I23 juts from a loop of the target, a bacterial STAS domain-containing protein, offering a branched, oily side chain amid polar neighbours. The site continues past the target's S56 and S60 to a hydrophobic patch around I63, I92 and F94, with R66 at its edge.

Target sequence: MITAKFENMGTYGIISVEGEVNILNNNEFKSIFNEAFNAGQYKIVVNFSKTTYIDSSAISVIISARNTIVSKNGVITFCNLPVTIEKVFGIIGFKGVVNFFKTIEEAVAFIESK

Starting binder, 65 residues: SNVSPDQKLQALLPVDLKLEDETKAKIQAIKNAGGSQGEIMKVVKDHAEEGARKAIDLFAELDAL

Co-folded model of the target and the binder:
Amino acid sequence: MITAKFENMGTYGIISVEGEVNILNNNEFKSIFNEAFNAGQYKIVVNFSKTTYIDSSAISVIISARNTIVSKNGVITFCNLPVTIEKVFGIIGFKGVVNFFKTIEEAVAFIESK
Amino acid sequence: SNVSPDQKLQALLPVDLKLEDETKAKIQAIKNAGGSQGEIMKVVKDHAEEGARKAIDLFAELDAL
């Protein structure tokens, strides 16, 4: 079960994800990024503090969203990664491509400096 | 020679999307046949494991170039 929410903070947006993202709900995850894009927001912090698990279907959504964000000269960053998600991001090489932060405050500070 | 992290992610995307299409078709076939929620959840779990395996294999292949 996924719950995802977009909040537009003006100079950046926050996408919060709760629960598991898998093949059954990856379209709901994708729609939250599209909501941000429809609002014209391409500086995005993804908060994983309540996320329990993600798989390749979540990864494809994130890669596609990142491609859109980069094409608009935006920035995507992540915060509050549980150890399980941090390991997944390590396996797929995200650590070499995007920035991660322990806290949302650090992620916001980074994205606002961009 | 060396494949950048970004190039690896771009190579992974079509692999993940193809696997996603295959898995969603399998789930729909189970639903159409009146299959159980247990059968669907096994497919969901298998998809997650296969996706991880494909990413590891792809990156090992790209690193070997």

The starting binder meets this surface with two helices. Each round edits the best design so far, called the template. All structures and binding effects here are predicted by computer, and none is measured at the bench.

Problem: Is D6E/A48R predicted to sacrifice binding strength?

Solution: No, predicted strength improves, and this becomes the template. On helix 1, E6 keeps the salt bridge that D6 makes with target R66. On helix 2, A48 rests against target Y53 and D55, whereas R48 lies against Y53 and pairs with target E20. The added charge pair is a plausible cause, though the binder's L17 and I27 also gain packing and neither edit is tested alone.

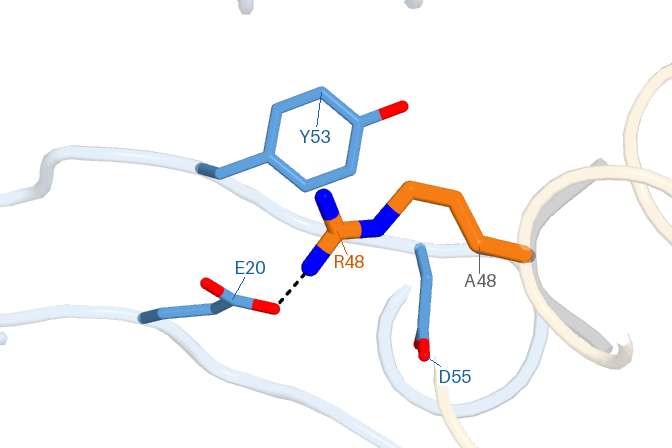
A48R beside target E20, Y53 and D55, with the old side chain gray, the new one orange and target residues blue. In every panel, a dashed line is a polar contact in that particular model; the description keeps to bonds found in a majority of the models.

Problem: Does L9A/L19I weaken or strengthen the modelled grip?

Solution: It weakens it greatly. L9, on helix 1, nestles among target I63, I92, F94 and V97, while alanine only grazes I63. Position 19 has little contact either way, so the emptied hydrophobic patch is the likelier cause.

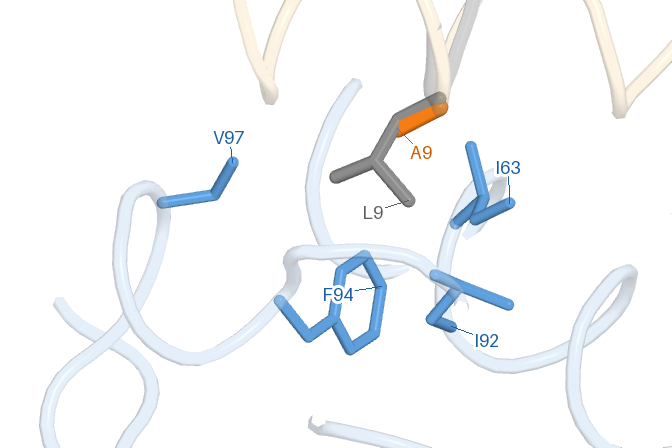
L9A with target I63, I92, F94 and V97.

Problem: Which way does predicted affinity move with E6D/Q7K?

Solution: Downward. D6 still pairs with target R66, and neighbouring position 7 has no lasting contact before or after. Binder E20 loses a hydrogen bond to target S60, but the edited residues' own contacts do not explain the drop.

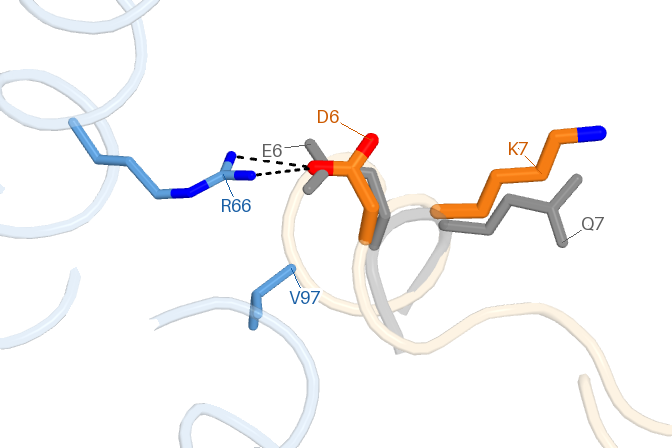
E6D and Q7K with target R66 and V97.

Problem: What is the expected effect of P14K/D16F on binding?

Solution: It is expected to enhance binding, and the template now carries D6E/P14K/D16F/A48R. D16 lies against target S56, while F16 covers both S56 and I59, a surface that probably suits a ring better than a charge. Position 14 stays off the target, though removing a proline may steady helix 1. The gain comes despite some lost contacts with target S57 and S60.

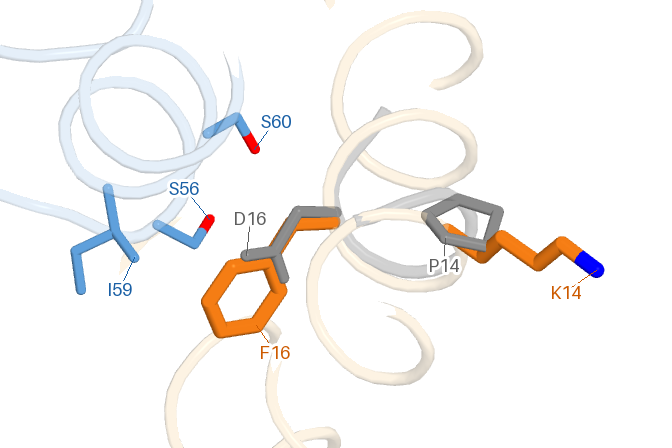
D16F and P14K with target S56, I59 and S60.

Problem: What does E6D/M41Q do to computed affinity?

Solution: It leaves it about unchanged, so the template stays. Either acid at position 6 reaches target R66, and either residue at 41, on helix 2, merely brushes target L24. This suggests that the shorter acid alone does not account for the earlier drop with E6D/Q7K.

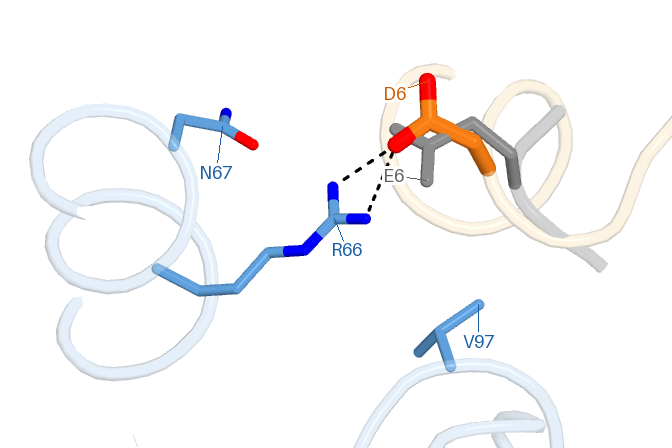
E6D with target R66, N67 and V97.

Problem: Does L12E/R48K lose or gain predicted affinity relative to the template?

Solution: It loses a great deal. E12, on helix 1, still touches target I92, but sets a charge against an oily side chain. K48 retains the salt bridge to target E20 and the contact with Y53. Elsewhere, binder H47 loses its hydrogen bond to target D55, and binder I27 and F59 lose packing. Either edit could be responsible.

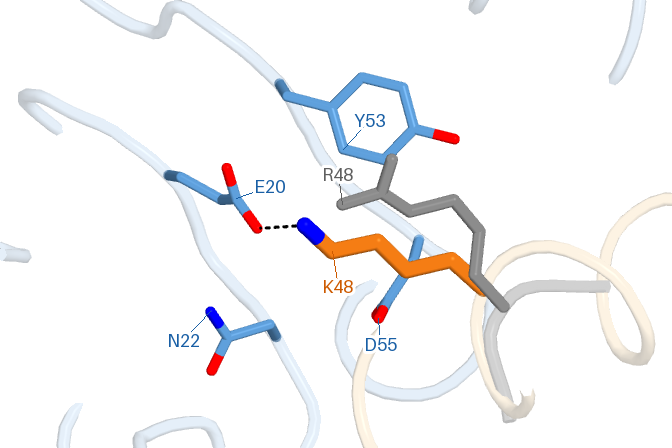
R48K with target E20, N22, Y53 and D55.

Problem: Does L12I/K24M sacrifice modelled binding strength?

Solution: Yes, it does. I12 leaves target I92 and only skims I63. On helix 1, K24 lies along target I23 and donates hydrogen bonds to N26 and N27. Methionine keeps the packing but lacks the amino group for those bonds, which probably contributes to the loss.

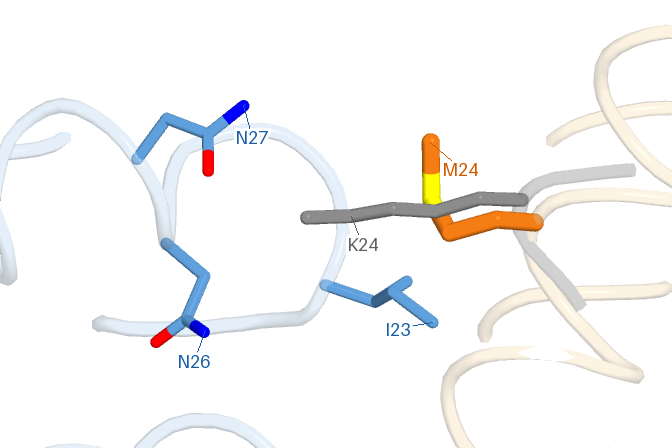
K24M with target I23, N26 and N27.

Problem: Is F16Y/F59H predicted to tighten or loosen the grip?

Solution: Neither, the grip is essentially unchanged. Tyrosine covers target S56 and I59 as phenylalanine does. On helix 2, H59 gives up most of F59's packing against target I91 and I92, which suggests that this contact matters little.

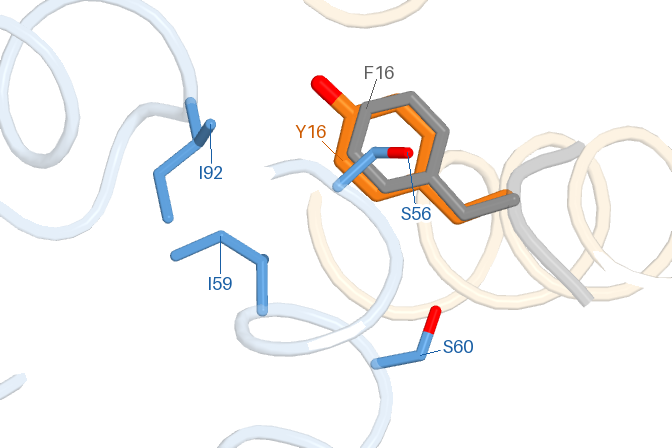
F16Y with target S56, I59, S60 and I92.

Problem: In which direction does F16K/T23S move computed affinity?

Solution: Sharply downward. K16 loses target I59 and only brushes S56 and S60. On helix 1, serine lacks the methyl group of T23 and scarcely reaches target I23. Both edits strip away nonpolar contact, the probable cost.

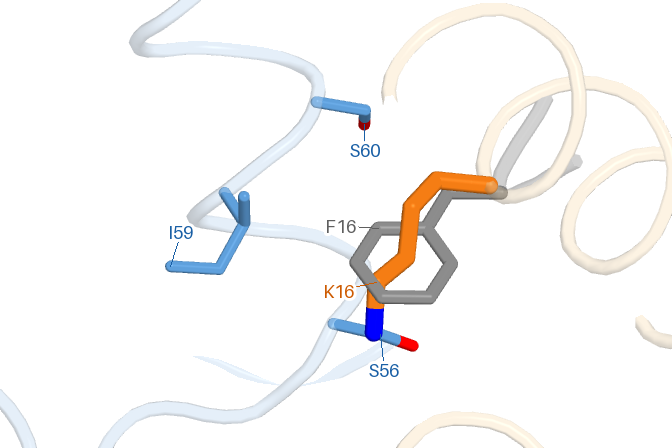
F16K with target S56, I59 and S60.

Problem: What effect on binding is expected from L9A/F16M?

Solution: It is expected to diminish binding greatly. L9 now lies against target I63, R66 and F94, whereas alanine reaches only V97. M16 keeps target S56 but lets go of I59. Both designs with A9 fare badly, pointing to a need for bulk there, although F16M may share the blame.

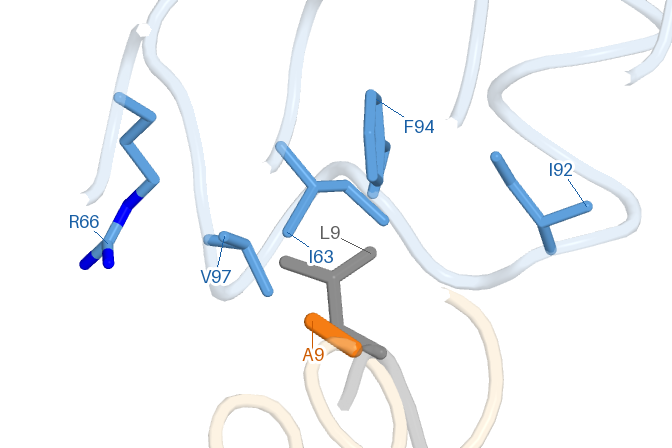
L9A with target I63, R66, I92, F94 and V97.

Problem: What does V44W/R48N do to predicted affinity?

Solution: It lowers it steeply. V44, on helix 2, sits against target I23 and L24, and tryptophan spreads onto E20 and N22 as well. N48 hydrogen bonds to target Y53 but gives up the salt bridge with E20. The wider contact apparently cannot repay the lost charge pair, or the large ring itself fits poorly.

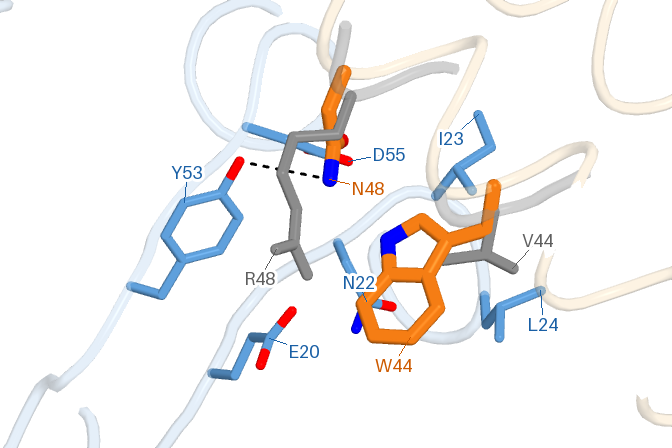
V44W and R48N with target E20, N22, I23, L24, Y53 and D55.

Problem: Does L17D/V44I gain or lose computed affinity against the template?

Solution: It loses affinity. On helix 1, D17 turns a glancing contact with target S60 into a hydrogen bond, and I44 meets target I23 and L24 as valine does. However, binder I27 leaves target I23 and binder H47 loses its bond to target D55, so the larger residue at 44 may nudge its neighbours.

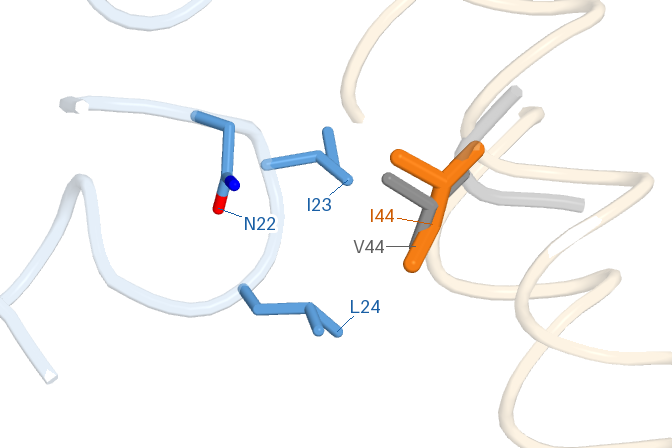
V44I with target N22, I23 and L24.

Problem: Is binding strength predicted to suffer with E6M/K24Y?

Solution: Yes, severely. M6 lies against target R66 and V97 but cannot form a salt bridge. Y24 stays on target I23 without bonding to N26 or N27. Each edit seems to trade a well-matched polar pairing for mere packing.

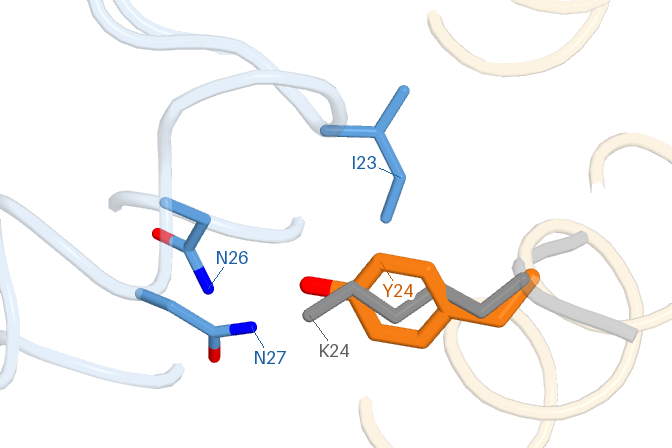
K24Y with target I23, N26 and N27.

Problem: Does L9I/M41Y strengthen or weaken the modelled grip?

Solution: Neither, it is about the same. I9 shifts from target I63 and R66 toward V97 while keeping F94, so it seems to supply the bulk that alanine lacks. Y41, like methionine, hardly reaches target L24.

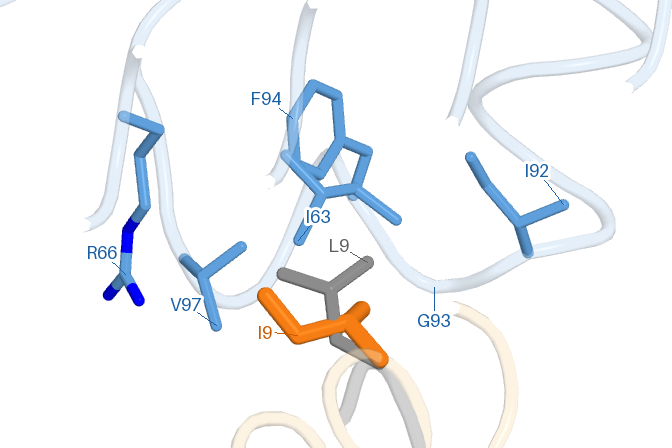
L9I with target I63, R66, I92, G93, F94 and V97.

Problem: Where does predicted affinity go with F16L/L17N?

Solution: Downward. L16 still meets target S56 and I59, and position 17 only grazes target S60 either way. The contacts leave the loss unexplained, though leucine may cover this surface less fully than a flat ring.

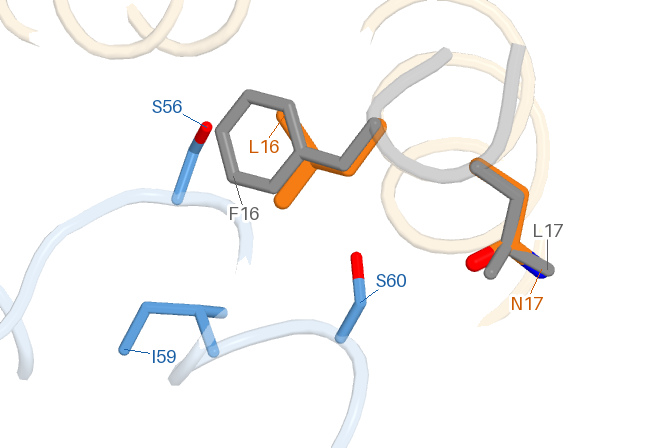
F16L and L17N with target S56, I59 and S60.

Problem: How is L12N/F59R expected to affect binding?

Solution: It is expected to have little effect. N12 stays against target I92, while R59 keeps target I91 and loses I92. The binder's L9 and F16 both gain contact with I92, perhaps compensating. Position 12 evidently need not be hydrophobic.

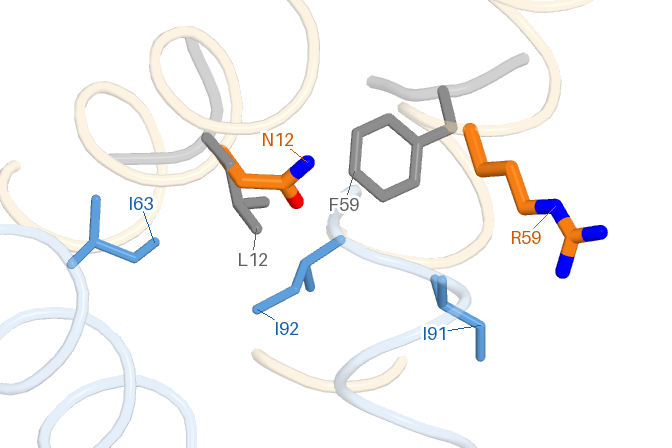
F59R and L12N with target I63, I91 and I92.

Problem: What happens to computed affinity with L17D/F59M?

Solution: It stays about the same. D17 again bonds to target S60, and M59 takes over the packing on target I91 and I92. With D17 tolerated here, V44I becomes the likelier cause of the loss with L17D/V44I.

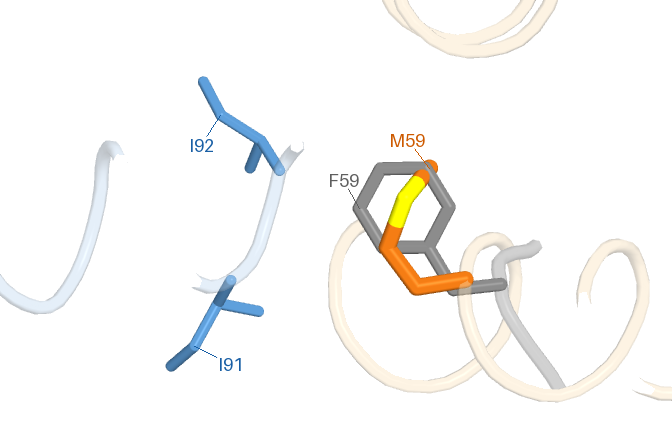
F59M with target I91 and I92.

Problem: Relative to the template, is T23L/I27V predicted to lose or gain affinity?

Solution: It is predicted to lose. The binder's L23 still meets target I23, but the shorter V27, also on helix 1, moves from I23 to target L24. Binder E20 slips off I23 too. Loosening the enclosure of that side chain may outweigh the new contacts nearby.

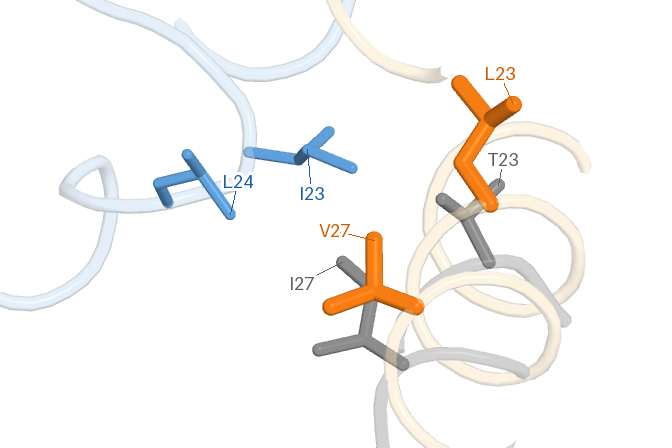
I27V and T23L with target I23 and L24.

Problem: Does F16L/V44P sacrifice predicted binding strength?

Solution: Yes, strength falls. L16 again keeps target S56 and I59, and P44 adds target N22 to I23 and L24, but binder H47 loses its bond to target D55. Proline may distort helix 2, and L16 is again associated with a loss, so neither edit can be singled out.

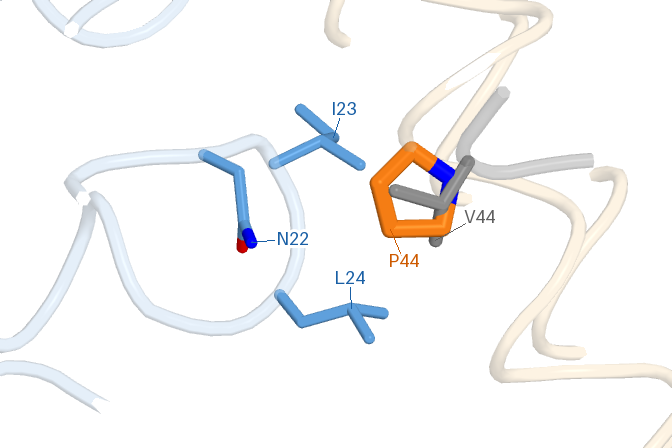
V44P with target N22, I23 and L24.

The best design overall is the template carrying D6E/P14K/D16F/A48R. It is predicted to bind far better than the starting binder, and its modelled interface is a confident one.

Final sequence: SNVSPEQKLQALLKVFLKLEDETKAKIQAIKNAGGSQGEIMKVVKDHREEGARKAIDLFAELDAL

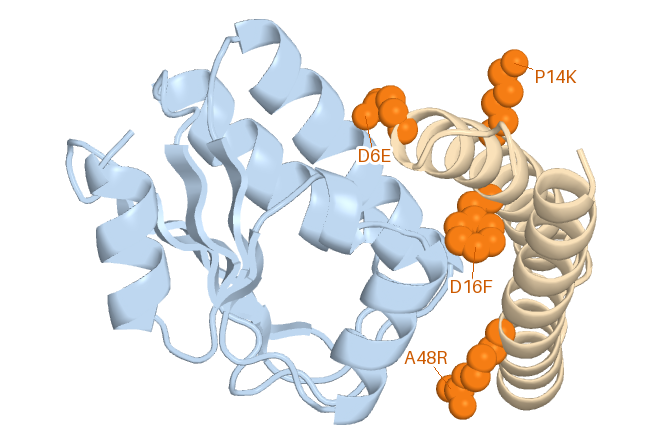
The final complex, with the target pale blue, the binder pale orange and the side chains that differ from the start as orange spheres.

Because the edits come in pairs, what this target wants is partly inferred. The predictions favor enclosing target I23 with binder E20, T23, K24, I27, V44 and H47, with K24 also bonding to target N26 and N27, and H47 to target D55 and S56. Along helix 1 they favor leucine or isoleucine at 9 for the hydrophobic patch, and phenylalanine or tyrosine at 16 over target S56 and I59. Binder Q10 and L13 also contact the target but are never varied. At the ends of the site, they favor an acid at binder position 6 facing target R66 and arginine at 48 facing target E20.

Binder positions 41 and 59 appear tolerant, and 12 and 17 each accept a polar residue in one pairing. The predictions argue against alanine at 9, a nonaromatic residue at 16, a charge at 12, replacing V44, and giving up the polar pairings at 6, 24 and 48 for other contacts.